Designing a minibinder against ParM

The target is the plasmid segregation actin-type ATPase ParM from Lachnospiraceae.

Target sequence: MDTNSQIVGVDHGNMQIKTAHTCFTTGIAPVIDIPIVYDNILDFNNKFYRIGGDRNNVQEDKVCNENFYLLTLAAIARELSVRGAEALRKNHIVLAVGLPIGRYGAEKKAFRNYLLKNRMVRFRYEKKEFVIFIEDVLVYPQCYGAIVDRLPEMSGQEIVVDIGSWTIDIMKVIDRVPDQATIATDPNGIITCMRRIQEVCVAQTNEKIDEYMIREFITKGDVRLDQEFIDIMVKELTGYTKGIFRKLAERGINIRTTPITFVGGGAVLMKRYAGIDQKNVSYVEDVKANAIGYETLASLYLSAQRKKEA

Starting binder sequence: MKAEEFLKEIPKNKGDPDYYFGAINYLAEEYFSIDNSEEGKKEAKEYRELIKQLWEVYLEYRKKEEEEEEKKK

Here is the predicted structure of the unmutated complex.
Amino acid sequence: MDTNSQIVGVDHGNMQIKTAHTCFTTGIAPVIDIPIVYDNILDFNNKFYRIGGDRNNVQEDKVCNENFYLLTLAAIARELSVRGAEALRKNHIVLAVGLPIGRYGAEKKAFRNYLLKNRMVRFRYEKKEFVIFIEDVLVYPQCYGAIVDRLPEMSGQEIVVDIGSWTIDIMKVIDRVPDQATIATDPNGIITCMRRIQEVCVAQTNEKIDEYMIREFITKGDVRLDQEFIDIMVKELTGYTKGIFRKLAERGINIRTTPITFVGGGAVLMKRYAGIDQKNVSYVEDVKANAIGYETLASLYLSAQRKKEA
Amino acid sequence: MKAEEFLKEIPKNKGDPDYYFGAINYLAEEYFSIDNSEEGKKEAKEYRELIKQLWEVYLEYRKKEEEEEEKKK
Repeated sequence: MDTNSQIVGVDHGNMQIKTAHTCFTTGIAPVIDIPIVYDNILDFNNKFYRIGGDRNNVQEDKVCNENFYLLTLAAIARELSVRGAEALRKNHIVLAVGLPIGRYGAEKKAFRNYLLKNRMVRFRYEKKEFVIFIEDVLVYPQCYGAIVDRLPEMSGQEIVVDIGSWTIDIMKVIDRVPDQATIATDPNGIITCMRRIQEVCVAQTNEKIDEYMIREFITKGDVRLDQEFIDIMVKELTGYTKGIFRKLAERGINIRTTPITFVGGGAVLMKRYAGIDQKNVSYVEDVKANAIGYETLASLYLSAQRKKEA
Repeated sequence: MKAEEFLKEIPKNKGDPDYYFGAINYLAEEYFSIDNSEEGKKEAKEYRELIKQLWEVYLEYRKKEEEEEEKKK
């Protein structure tokens, strides 16, 4: 057996699919006509799919259809290409993936089986052929993945808040140990705020702002729109971020003195629009943090298994 | 595997902090899978205590490893 397996971490966000080095919009659609340009085209089982286009509607159940499986193939292809690992030999991989904390225990077995349904997978992405052997799928809790590298330094009490596209996950860490009693998931992630902005914009101006322009404003702090639209976005984003701090305070967290770390796609949002300059608040701005953390966790697990067998 | 049994299986003085970091995170994985029943809550407390003890071992070995690296300079 080839012992030179690669670990590929995949964070299956509802807005973006992330790997350690790549990120693309969670969008997949069948291609009706044969494409002229093969950028972002997955060819699997004699069907063509456009990857990364318009975002699909949110799927609460990731295993109910083929969408997340096909997005995973695209994610593997993109990550292996960045690593330069699409060479002539088969790629043996271990997938390291995640689930929201609140659903992790109940759903990890089904998600693992879903991603492992074909151990030998042949497909093309952007006309490059991939032949991969999936040795295993390891499933980890979201939020925990994003902070695993920081755990050794988390003495005392710290609150970790993973602001995702669909949900907000909250985890208290006490003396490097997560406190299960404080783990919570709130369904009002970034998508809720973006929809609110669109609603307010239509109500006040009779114009609709496309989702990608709102996302650009969140990440860059600027967008090519007239000031009246920017004022609406700033007001709504400020309100959203203040609401997150209120949720933490209502849970008994002293938001002025307790270390709080924001992770996920919403970390940049909190940093830019919360109006908070407190030394107890920090941000993991890399949207790939969960995917990278899954690779770390999987690497530690596999290394420990080899030493146990020795 | 129950938390008490796992602790007994971890040999002291393995010397490799990465082994203990891996064990800690493996136990955390089990910990996040425990349900909210009264029995599950009791089990979760045992896992949390075990993970805390393993952090102390990890930090001890990491400190030894850092001291050995300093001596090489």

All structures and binding outcomes here are computer predictions, not measurements.

Problem: Would Y26→F, in the binder's second helix, leave it binding ParM any differently from the starting design?

Solution: No, predicted binding is essentially no different. Y26 rests against the target's Y301, while phenylalanine, the same ring without the hydroxyl, finds no lasting partner. Other contacts come and go, so the loss may be minor or offset. The starting sequence remains the working design, the one that receives the next edit.

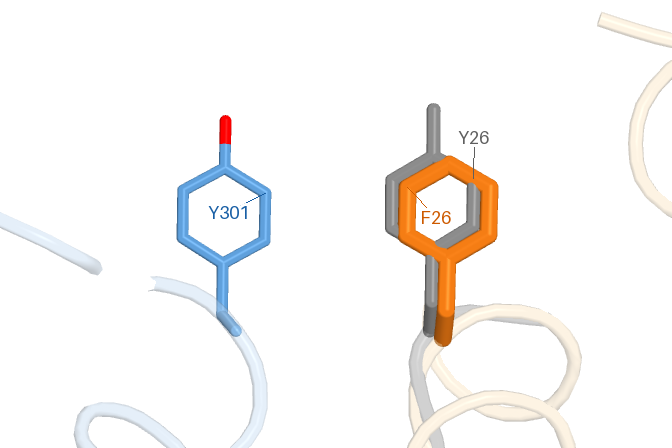
Y26→F beside target Y301, with the old side chain gray, the new one orange and the target blue. Dashes in these pictures mark polar contacts in a single prediction; the text counts only contacts that most of the models share.

Problem: Might R62→K, in the third helix, make this a weaker binder?

Solution: Not weaker, just about equivalent in the prediction. R62 forms a salt bridge with the target's E153, which the shorter lysine loses despite keeping the positive charge. That bridge seems to contribute little. The working design keeps R62.

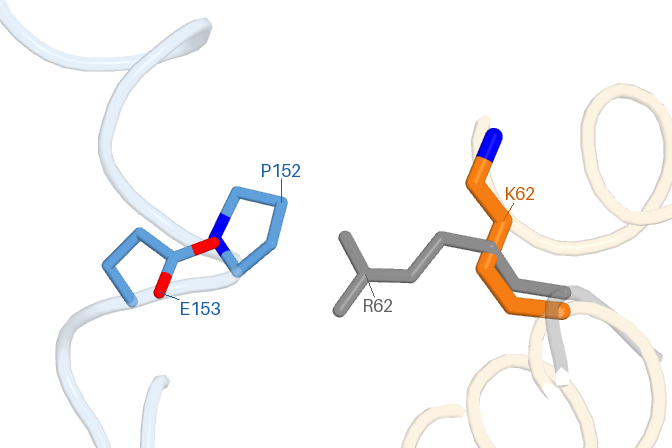
R62→K with target P152 and E153.

Problem: How does binding shift, if at all, with N25→K in the second helix?

Solution: Predicted binding shifts sharply downward. N25 hydrogen-bonds to the target's Y144 and fits against both Y144 and L297. The mutant cannot be placed reliably on the target, so its contacts are unknown, but a long, charged side chain plausibly suits this largely nonpolar spot poorly. N25 stays.

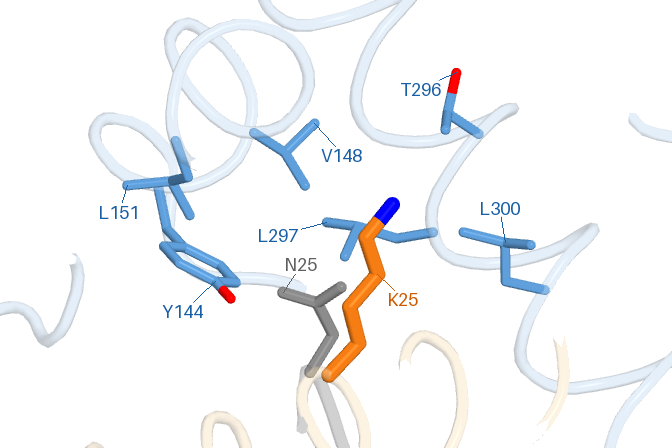
N25→K among target Y144, V148, L151 and L297.

Problem: Would F21→L, also in the second helix, make the mutant bind any differently from the working design?

Solution: No, it is expected to bind about as well. F21 lies against the target's V148, P152 and L300, and the smaller leucine reaches only L300. Meanwhile the binder's R48, K52 and L59 gain contacts with the target loop at D175 to V177, which may compensate. The edit is not kept.

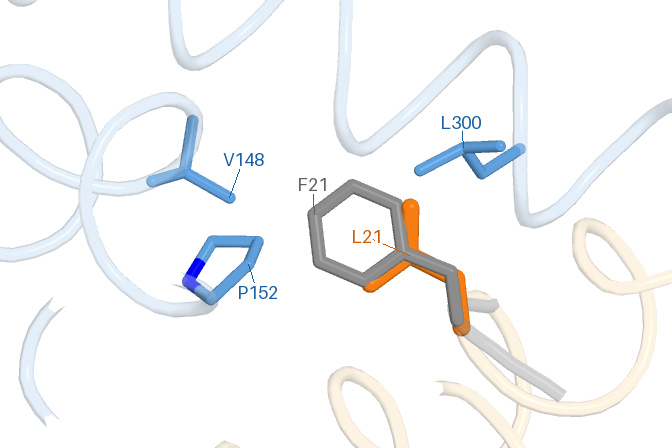
F21→L with target V148, P152 and L300.

Problem: Can you tell whether N25→Y makes this a weaker binder?

Solution: Yes, a weaker binder, by prediction. Tyrosine still touches the target's Y144 and L297 and adds V148 and L151, but gives up the hydrogen bond to Y144. The binder's F32 also loses target M171 and I183, and its W55 loses a hydrogen bond to the backbone of target R176. The bulky ring may unsettle the wider fit, so N25 is retained.

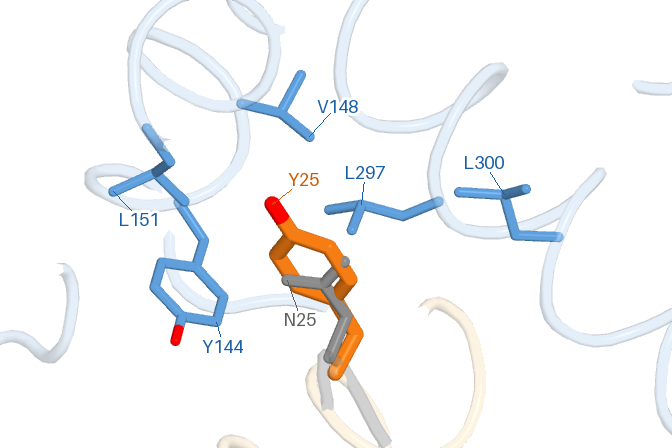
N25→Y among target Y144, V148, L151 and L297.

Problem: How does binding shift, if at all, with P11→A in the first helix and D18→E in the second?

Solution: It shifts upward in the prediction. Position 11 has no stable contact before or after. D18 only grazes the target's L300, whereas glutamate, one carbon longer, settles against it. The binder's R48 gains a hydrogen bond to the backbone of target V177, and its L59 meets target R176. Longer reach may help, as may alanine's better fit in a helix, but the effects cannot be separated. Both edits enter the working design.

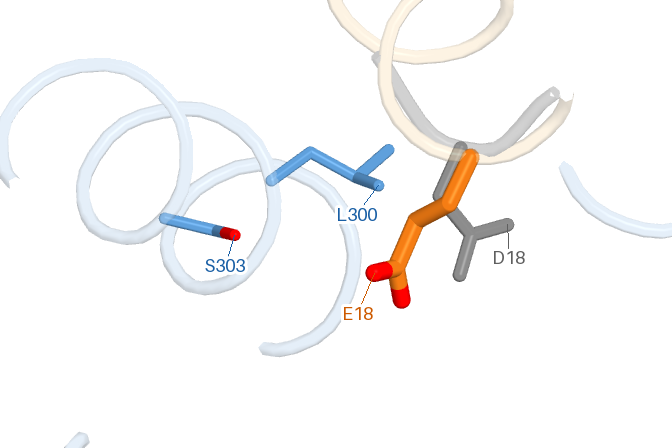
D18→E with target L300 and S303.

Problem: Would E29→R in the second helix, together with L59→T in the third, leave binding any different?

Solution: No, computed binding is much the same. R29 lies against the target's Y140, as E29 does, and adds a hydrogen bond from its own backbone to target Y104. T59 hydrogen-bonds to target R176 where leucine simply leans on it. Unless the edits cancel, the sign of the charge at position 29 seems to matter little. Neither is carried forward.

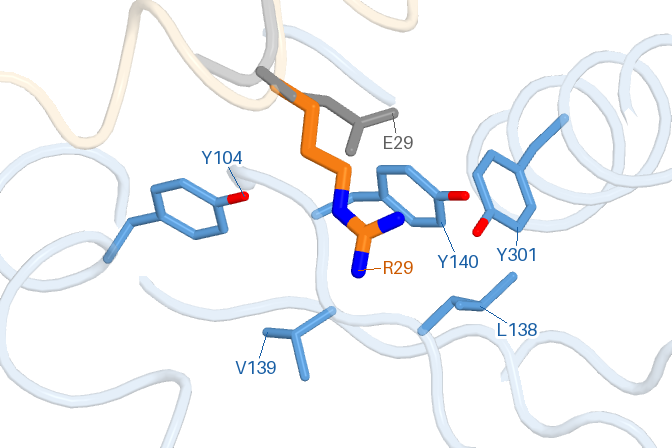
E29→R near target Y104, V139 and Y140.

Problem: Might F21→Y make this a weaker binder of ParM?

Solution: Yes, it is predicted to be weaker. In the working design, F21 contacts the target's V148 and L300. Tyrosine keeps L300 but trades the packing against V148 for a hydrogen bond to its backbone. Since leucine is tolerated in an earlier mutant, this patch probably prefers a nonpolar partner, and the new bond may not repay stripping water from the hydroxyl. F21 stays.

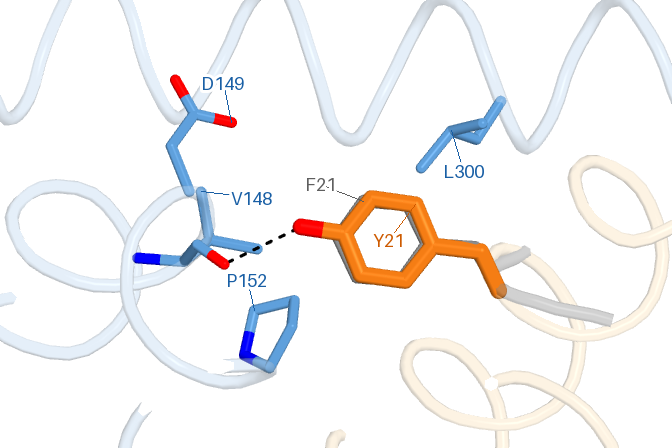
F21→Y with target V148, D149, P152 and L300.

Problem: Can you say how binding shifts, if at all, with Y31→H and F32→W in the second helix?

Solution: Modelled binding shifts far downward. Y31 nestles against the target's P178 and Q180 and hydrogen-bonds to their backbone, while the shorter histidine hardly reaches them. F32 sits among target I101, Y104, P141, Y144, M171, P178 and I183; the larger tryptophan picks up Q180 but loses Y104, M171 and I183. Among other changes, the backbone of binder I34 loses its hydrogen bond to target Q180. Either edit could be responsible, and both are dropped.

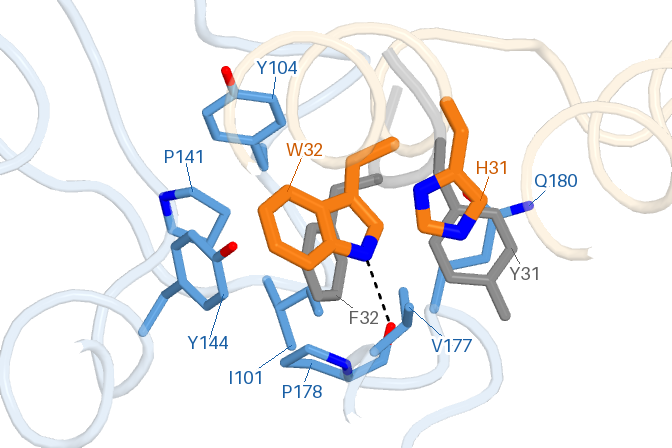
Y31→H and F32→W among target I101, Y104, P141, Y144, P178 and Q180.

Problem: Would N13→L, in the first helix, leave the mutant binding any differently from the working design?

Solution: Yes, more weakly, according to the prediction. N13 just brushes the target's K307, and leucine makes no persistent contact. So small a change in contacts does not explain the result. The edit is discarded.

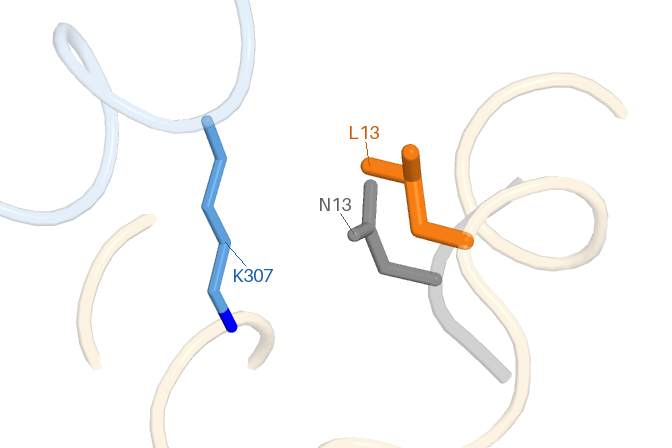
N13→L beside target K307.

Problem: Could you tell whether E29→V makes this a weaker binder?

Solution: Not weaker; predicted to be stronger, in fact. E29 rests only on the target's Y140, while valine fits against Y104, Y140 and P141. These rings likely suit a compact nonpolar side chain better than a long, charged glutamate or arginine. The binder's F21 and Y26 also regain target P152 and Y301, respectively, though its R48 loses contacts along target V177 to D179. V29 joins the working design.

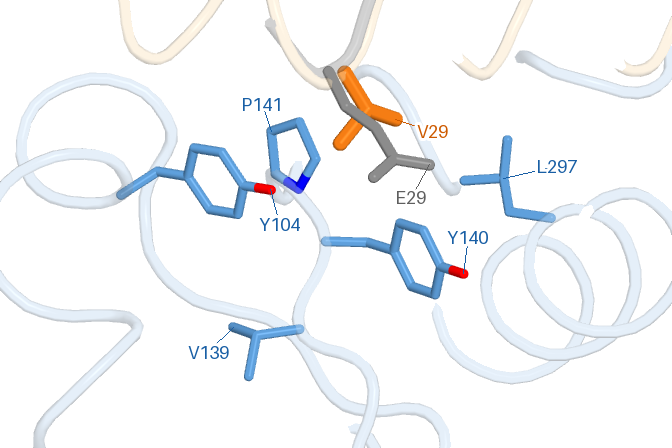
E29→V with target Y104, Y140 and P141.

Problem: How does binding shift, if at all, with K52→R in the third helix?

Solution: It shows no real shift in the prediction. Both side chains are positive and both only skim the target's V177, so the interface has little to gain or lose. The working design keeps K52.

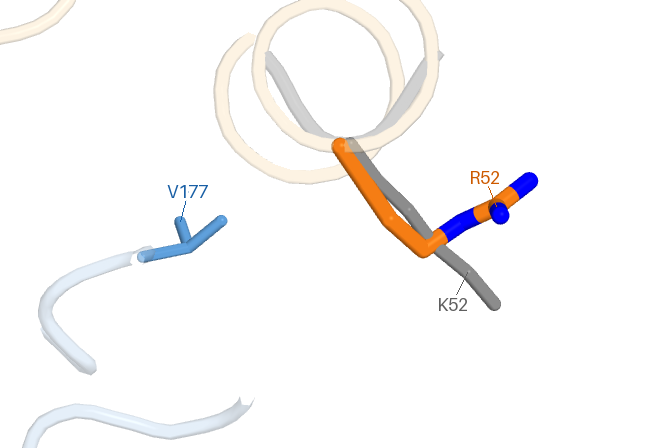
K52→R beside target V177.

Problem: Would E49→K, in the same helix, make the mutant bind any differently?

Solution: No, expected binding is essentially unchanged. Neither side chain holds a contact with the target, which is probably why reversing the charge matters so little. E49 remains.

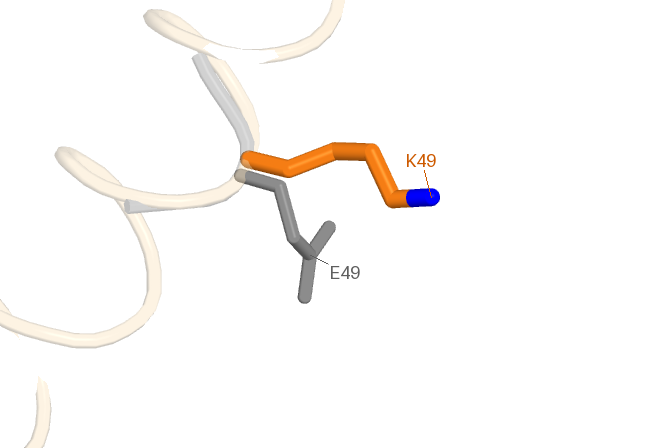
E49→K, with no target residue close enough to be drawn.

Problem: Might N13→F make this a weaker binder of the target?

Solution: Not weaker; the computed binding is stronger. Where asparagine scarcely meets the target's K307, phenylalanine lies against both K307 and K308. The binder's E18 also gains a salt bridge to target K307, and its Y19 reaches target K308. A broad, flat ring may cover the lysines' hydrocarbon stems in a way leucine does not, although the leucine mutant also lacks V29. The edit is kept.

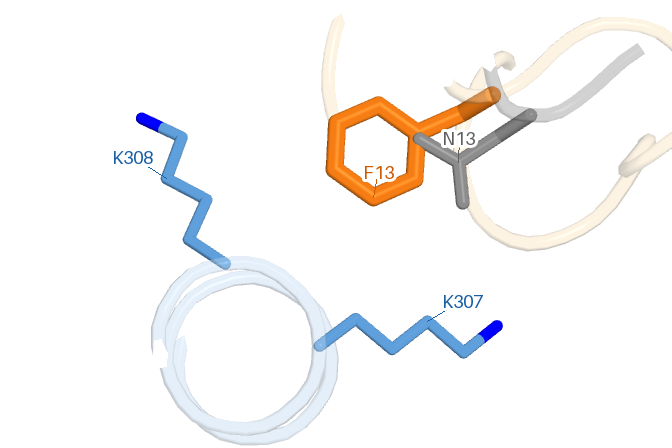
N13→F with target K307 and K308.

The best design overall carries P11→A, N13→F, D18→E and E29→V. It is predicted to bind far better than the starting design, with a confidently modelled interface.

Final sequence: MKAEEFLKEIAKFKGDPEYYFGAINYLAVEYFSIDNSEEGKKEAKEYRELIKQLWEVYLEYRKKEEEEEEKKK

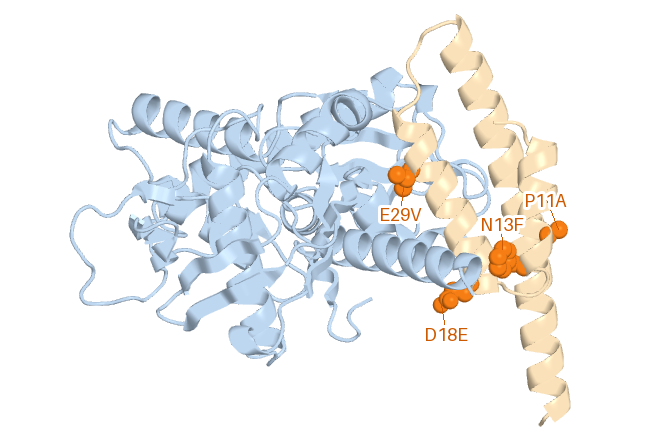
The final complex, with the target pale blue, the binder pale orange and the side chains that differ from the start as orange spheres.

The predictions favor a binder whose second helix carries the core of the interface. F32 occupies the nonpolar pocket around target I101, P141 and Y144, and Y31 bonds to the backbone of target P178 and Q180. Position 25 does best with a small asparagine that hydrogen-bonds to target Y144, position 29 with valine against target Y104, Y140 and P141, and position 21 with phenylalanine or leucine against target L300.

Along the target helix from L300 to K308, the predictions favor an aromatic ring at binder position 13, and glutamate at 18, tested only together with alanine at 11. In the binder's third helix, R48, I51, W55 and L59 cover target R176 and V177, although I51 and W55, like R48, are never edited. Positions 26, 49, 52 and 62 tolerate the edits tried without benefit.

The choices to avoid, as modelled, are lysine or tyrosine at 25, tyrosine at 21, leucine at 13, and histidine at 31 paired with tryptophan at 32. An added contact or hydrogen bond does not guarantee better predicted binding on this target, particularly when it displaces one already there.